Substitutions in a minibinder against a Rhodobacterales DUF4864 protein

The target was a DUF4864 domain-containing protein from Rhodobacterales. Its site combined a helical surface with neighbouring strands, and an 81-residue minibinder lay against it using two helices.

Target sequence: MRSLLVTACLLSFAPVLSAQEAGDRAAIEAVIADQLADFTARDIAGAWDHASRAIRGIFGTPERFGAMVQGGYPMVWDNRNARFLDLREEGGRLRQRVAVTGPDGRDWVLDYEMIEQEDGWKINGVWILPPMEGMV

Starting binder sequence: QEEEDEEVNEAARRLRELVKNYADYHFGSGYPGRDDPRARYALEIFRDAAEELAEQYKNRDPEIYEKLQRLIEEIEKILAQ

Computed backbone of the complex, before any changes:
């Protein structure tokens, strides 16, 4: 296989995947940024609207969802300075790492699992990752 | 029917994974447990969600029901400390 032929094959898939990934990245970032802003604005209904069907099924109501975030995820509830890190595919789902500053001034890295539903991208879970050296 | 069952199965699996991450971070040996009442309150919400989800599976999938019951027991052990 000549290098031009291999490059052409990769460009055939890469432009389609890159264009789709670029569009998905922008939409995913908008959803996460909007939900983080909803939490700092105490717009729990808005934050709830970004939750996936599975997350909504777990918590049942926006009020219980909001109480869970307030109690267990203070770096989300009172987030600042969100920064979008890598976006990767894992297990057929897109995952977006996001660095935030919490209310105590500490930096956190969160791993967002994203799922596309009929009405757009939704947040399907958020995992707290270990602190990265140099970010604390 | 089949799609609905798959979504409920997904919710049960998602809850277990979220609780494990949450509990490992706040109460695990790598991150010693905190005496933060807010962290305990959020864990109580996870327990209540697990109980409600377990009721949904009670007549649908006994294996998932039993896994959710074990998750509830683990949460209650942490809360009893």
């Amino acid at each position: 296989m000549r290098s031009l032929l291999v490059t052409a094959c990769l460009l055939s898939f890469a432009p389609v995947l890159s264009a789709q990934e670029a569009g998905d990245r922008a939409a995913i970032e908008a959803v996460i940024a909007d939900q983080l802003a909803d939490f700092t604005a105490r717009d729990i209904a808005g934050a709830w609207d970004h939750a996936s069907r599975a997350i909504r099924g777990i918590f049942g109501t926006p009020e219980r969802f909001g109480a869970m975030v307030q109690g267990g995820y203070p770096m989300v509830w009172d987030n600042r300075n969100a920064r979008f890190l890598d976006l990767r595919e894992e297990g057929g789902r897109l995952r977006q790492r996001v660095a935030v500053t919490g209310p105590d001034g500490r930096d956190w890295v969160l791993d967002y699992e994203m799922i596309e539903q009929e009405d757009g991208w939704k947040i399907n879970g958020v995992w707290i990752l270990p602190p990265m050296e140099g970010m604390v | 029917q089949e799609e609905e069952d798959e979504e409920v199965n997904e919710a049960a699996r998602r809850l277990r994974e979220l609780v494990k991450n949450y509990a490992d971070y706040h109460f695990g040996s790598g991150y010693p447990g905190r005496d933060d009442p807010r962290a305990r309150y959020a864990l109580e919400i996870f327990r209540d969600a697990a109980e409600e989800l377990a009721e949904q599976y009670k007549n649908r999938d006994p294996e998932i029901y039993e896994k959710l019951q074990r998750l509830i027991e683990e949460i209650e052990k942490i809360l009893a400390q």

The target's helical side included Ile58, Phe59, Arg64 and Met68, while its strands presented Arg93, Glu113, Asn124 and Trp127. All structures and effects on binding were computed, not measured, reflecting how a structure prediction model judged the interface. Each design was built on and compared with the best so far, called the reference.

1. A11K replaced an alanine in the binder's first helix that only grazed target Ala54 and Ile58. Predicted target engagement improved over the starting design, and this became the reference. Lys11 lay against target Ala54, Gly57 and Ile58, so its long aliphatic stem probably covered surface that alanine could hardly reach.

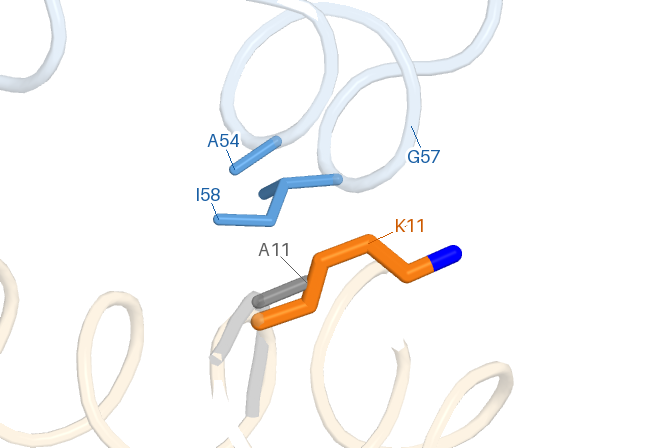
A11K, with the old side chain in gray, the new one in orange, and target Ala54, Gly57 and Ile58 in blue. The close-ups each come from a single predicted structure, whose polar contacts are dashed; the discussion ignores those that don't recur across predictions.

2. E10M removed a glutamate that formed a salt bridge with target Arg93 but also sat near target Glu113. For predicted binding, the substitution was detrimental. Met10 merely brushed target Ala54, and losing the ion pair apparently outweighed any relief from like-charge repulsion.

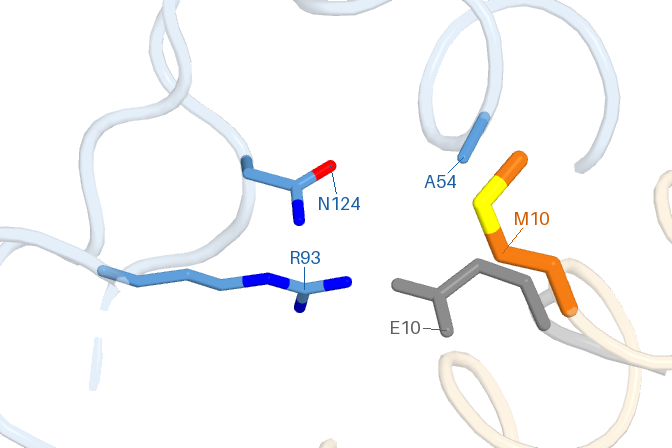
E10M beside target Ala54, Arg93 and Asn124.

3. K11M+A49F changed the new lysine and a second-helix alanine, both touching target Ile58. The computed effect on binding was a large reduction. Both new side chains met target Gly57 and Ile58, but position 11 lost target Ala54, and binder Ala42 left target Gly71. Crowding around Ile58 was plausible, though neither substitution was tested alone.

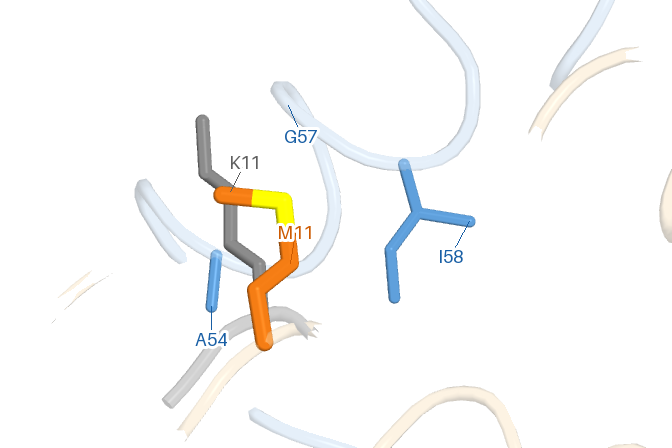
K11M with target Ala54, Gly57 and Ile58.

4. N21F replaced an asparagine that rested on target Trp127 and hydrogen-bonded to the target backbone at Ile128. The model suggested that this severely hindered recognition. Phe21 touched both residues and target Tyr73, while binder Tyr22 lost Tyr73 and binder Arg14 lost its packing against target Asn124. The added ring probably could not repay the missing hydrogen bond and disturbed neighbours.

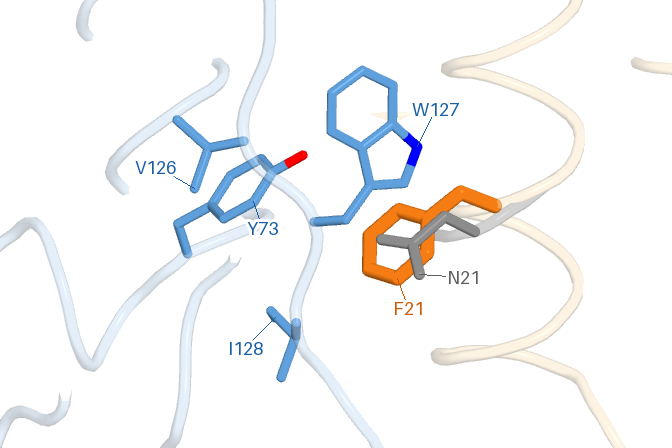
N21F among target Tyr73, Val126, Trp127 and Ile128.

5. K11H+L18K altered the lysine lying across target Ala54, Gly57 and Ile58 and a leucine against target Trp127. Predicted affinity fell sharply. The binder could not be placed reliably, leaving no contacts to interpret. Burying a charge at position 18 may have been costly, but the histidine could also have contributed.

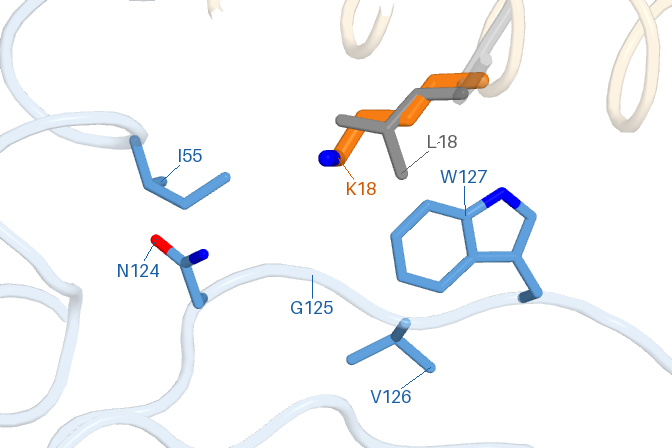
L18K with target Ile55 and Asn124 through Trp127.

6. A39V enlarged a second-helix alanine that lightly touched target Gly71. Modelled engagement was comparable to that of the reference, which remained the A11K design. Valine made the same glancing contact, suggesting that this position was too peripheral for a little extra bulk to matter.

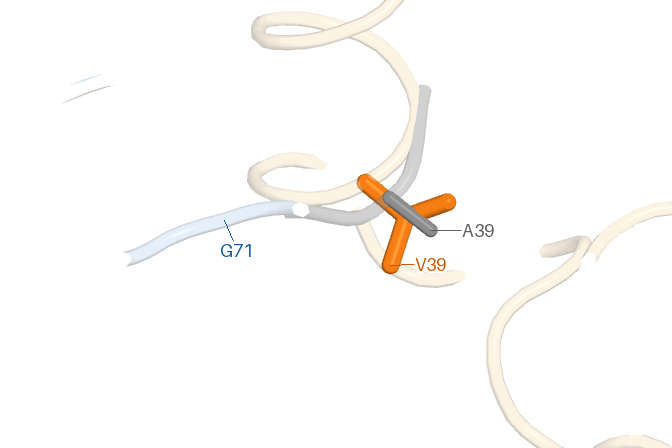
A39V near target Gly71.

7. F46Y+L53A changed a phenylalanine seated on target Phe59 and Met68 and a leucine with no persistent target contact. As far as binding went, the pair was predicted to be detrimental. Tyr46 kept that seat and hydrogen-bonded to target Tyr73, but binder Lys11 lost target Ala54. Desolvating the hydroxyl might have cost more than the bond returned, or Ala53 might have loosened the binder's own packing.

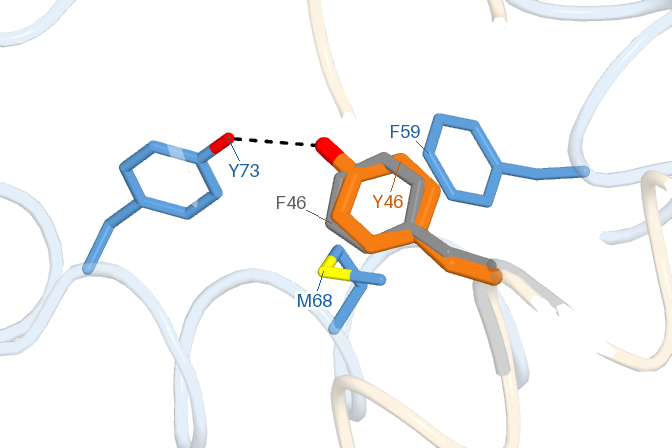
F46Y with target Phe59, Met68 and Tyr73.

8. A39K+E52W replaced the alanine skimming target Gly71 and a glutamate paired with target Arg64. Judged against the reference, the expected effect on binding was a large reduction. Lys39 still only skimmed Gly71, Trp52 scarcely reached target Gly57 and Ile58, and binder Ile45 lost Arg64. The broken salt bridge seemed the likeliest cause, although it was not isolated.

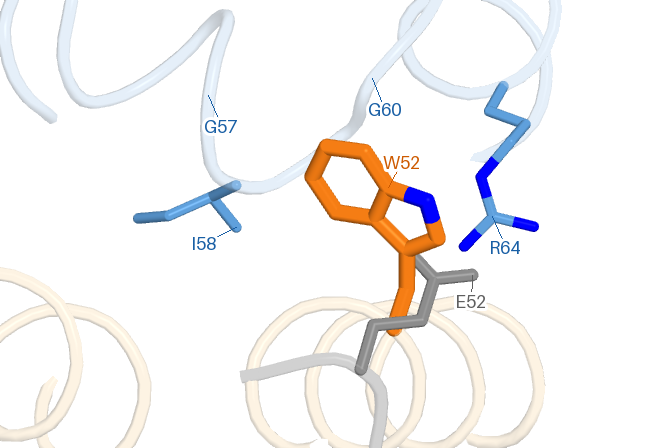
E52W with target Gly57, Ile58, Gly60 and Arg64.

9. L15H exchanged a first-helix leucine that leaned on target Ile58. In the model, recognition was greatly hindered. His15 still met Ile58, but binder Lys11 lost target Ala54 and Gly57, and binder Arg14 lost target Ile55. A polar ring probably suited this aliphatic patch poorly and unsettled the adjacent packing.

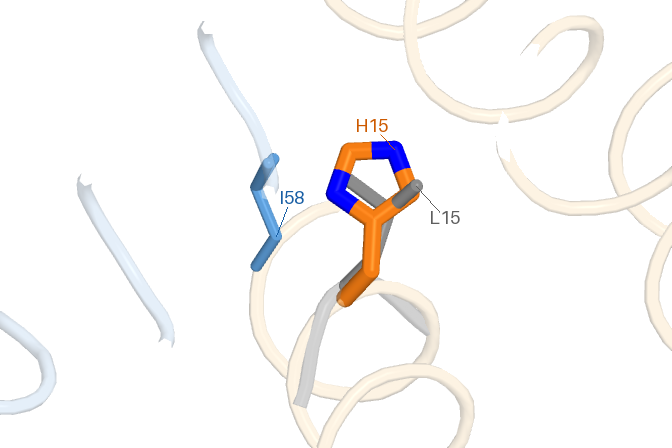
L15H beside target Ile58.

10. Q1E+I45T changed the binder's N-terminal residue, which had no lasting target contact, and an isoleucine nestled among target Phe59, Arg64, Ala67 and Met68. Computed affinity dropped steeply. Thr45 retained only Arg64 and Met68, and binder Arg14 no longer packed against target Asn124. Since Glu1 also stayed off the target, the smaller, more polar threonine was the likelier cause.

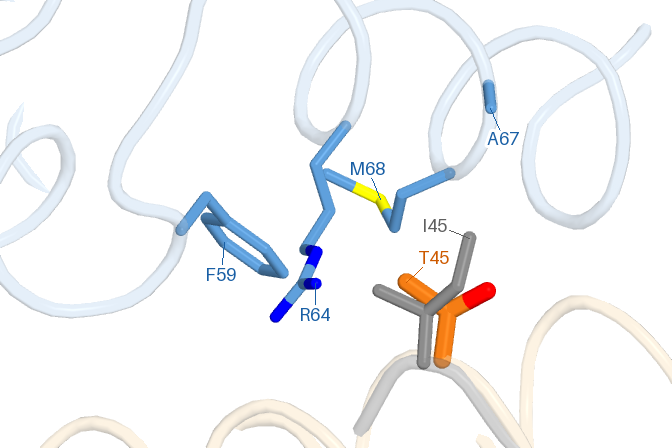
I45T among target Phe59, Arg64, Ala67 and Met68.

11. Q1S+I45W replaced the same terminal glutamine and the same isoleucine on the target's helical patch. Predicted engagement was greatly reduced. Trp45 likewise missed target Phe59 and Ala67. Binder Tyr22 took over from His26 in hydrogen-bonding to the target's Gly72 backbone, while binder Leu18 and Ala42 lost target Trp127 and Gly71, respectively. Taken with the threonine result, this suggested that the patch needed isoleucine's fit and could not use sheer bulk.

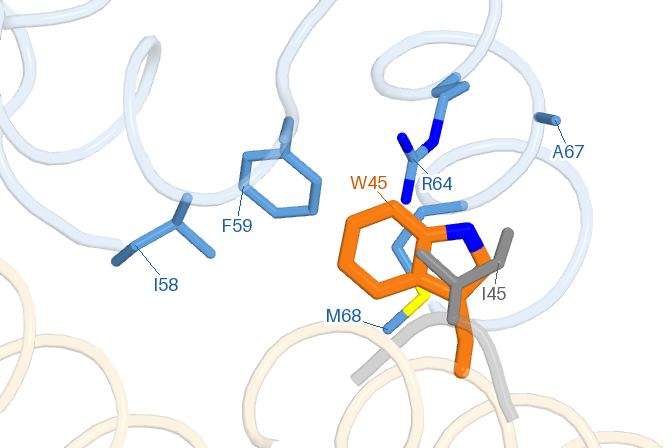
I45W with target Ile58, Phe59, Arg64, Ala67 and Met68.

12. A42E replaced an alanine tucked against target Met68 and Gly71. For modelled binding, this was strongly detrimental. No dependable arrangement of the complex emerged, so contacts could not explain the result. Presumably such a close approach left little room for a longer, charged side chain.

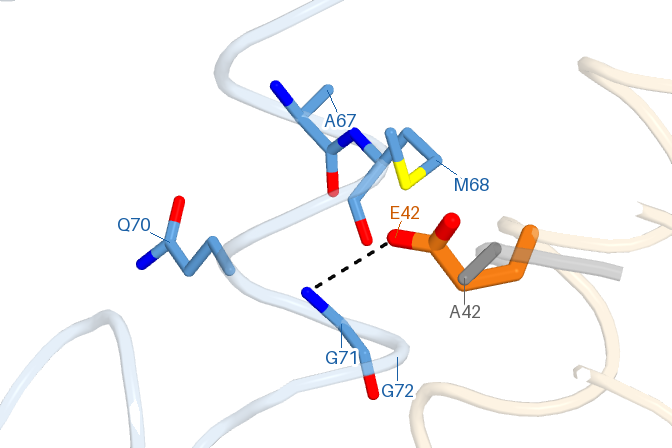
A42E with target Ala67, Met68, Gln70, Gly71 and Gly72.

13. L15F put an aromatic ring in place of the leucine on target Ile58. The predicted effect on binding was a reduction. Phe15 kept that contact, but binder Lys11 lost target Gly57 and binder Arg14 lost Ile58. The penalty was milder than with histidine, hinting that both hydrophobicity and leucine's shape mattered here.

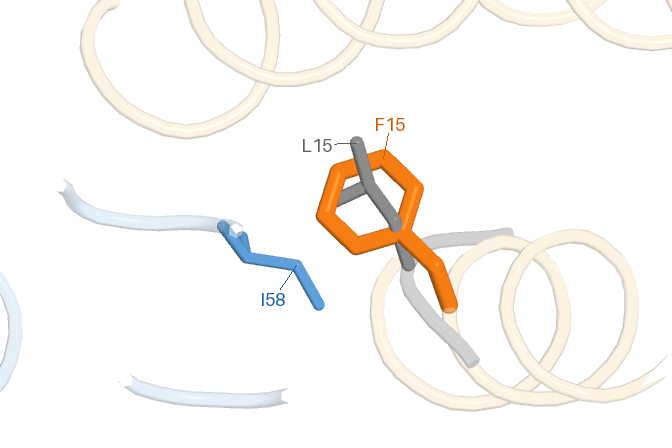
L15F beside target Ile58.

14. R14H+L53F changed the leucine lacking stable target contact and an arginine that touched target Ile55, Ile58 and Asn124. That arginine also hydrogen-bonded to the Asn124 backbone, paired with target Glu113 and lay near target Arg93. The model suggested that the substitutions hindered recognition. His14 held Asn124 and reached target Trp127, but gave up both isoleucines and the salt bridge. Those losses together may have mattered, though Phe53, still off the target, could have acted through the binder's fold.

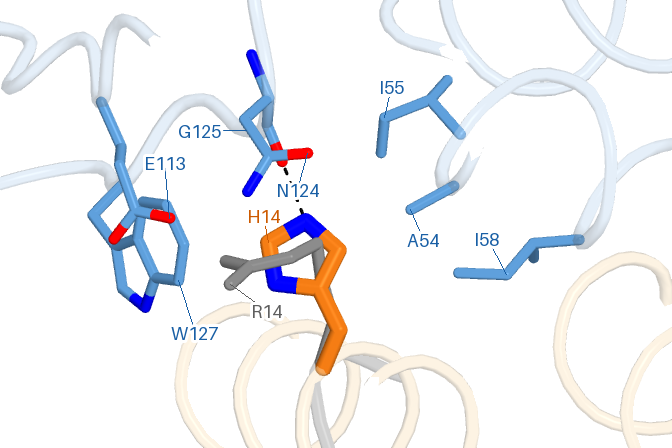
R14H with target Ile55, Ile58, Glu113, Asn124 and Trp127.

15. L18M+Y22L replaced the leucine on target Trp127 and a tyrosine against target Gly72 and Tyr73. Predicted affinity rose, and both substitutions joined A11K in the reference. Met18 reached target Ile55, Leu22 preserved the tyrosine's contacts, and binder Tyr31 gained target Trp108. The flexible methionine and smaller leucine may have let the first helix settle better, but their contributions could not be separated.

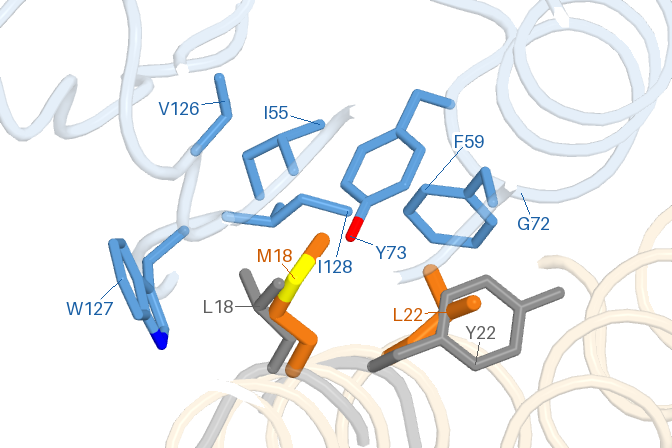
L18M+Y22L with target Ile55, Gly72, Tyr73 and Trp127.

16. R14L removed the arginine that contacted target Ile55, Ile58 and Asn124 and bridged to target Glu113 close to target Arg93. Modelled engagement improved relative to the reference, and the substitution was kept. Leu14 fitted against target Ile58, Asn124 and Trp127. Binder Arg13 took over the Glu113 salt bridge, and binder Glu10 gained a hydrogen bond to Asn124. Leucine probably helped by relieving repulsion from Arg93 while, unlike histidine, preserving nonpolar contact with Ile58, with its neighbours supplying the polar interactions.

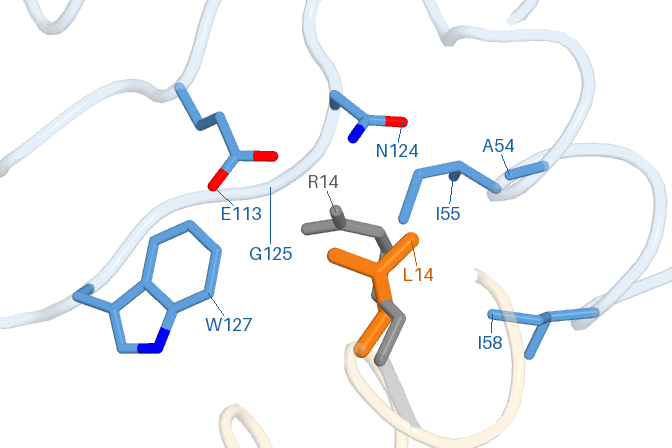
R14L with target Ile55, Ile58, Glu113, Asn124 and Trp127.

The best design overall carried A11K+R14L+L18M+Y22L. It was predicted to bind far better than the start, and its interface was modelled with confidence.

Final binder sequence: QEEEDEEVNEKARLLREMVKNLADYHFGSGYPGRDDPRARYALEIFRDAAEELAEQYKNRDPEIYEKLQRLIEEIEKILAQ

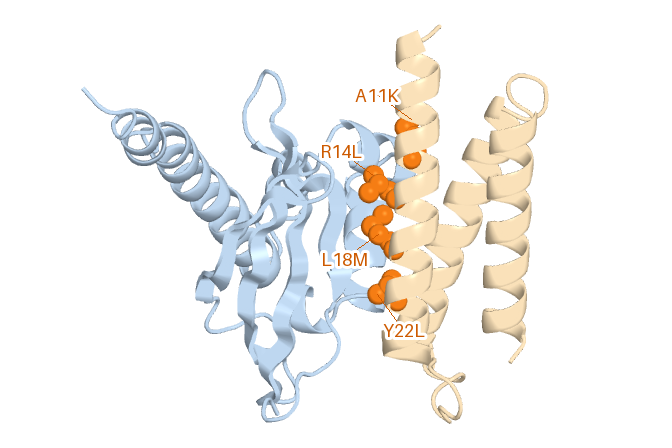
The whole final complex, with the target in pale blue, the binder in pale orange and the side chains that differ from the start as orange spheres.

Against this target, the predictions favored a first helix with aliphatic side chains: binder Lys11, Leu14 and Leu15 around target Ile58, Met18 between target Ile55 and Trp127, and Leu22 against target Gly72 and Tyr73. On the binder's second helix, they favored a small Ala42 beside target Gly71, with hydrophobic Ile45 and Phe46 over target Phe59 and Met68. The preferred polar anchors were binder Asn21 on the target's Ile128 backbone, and binder Glu10, Arg13 and Glu52 opposite target Arg93, Glu113 and Arg64, respectively. The predictions argued against rings at binder positions 15 and 21, glutamate at 42 and removal of the acid at 10. Less certainly, because the evidence came from paired substitutions, they also disfavored shrinking or enlarging binder Ile45, placing a charge at 18 and giving up the salt bridge at 52.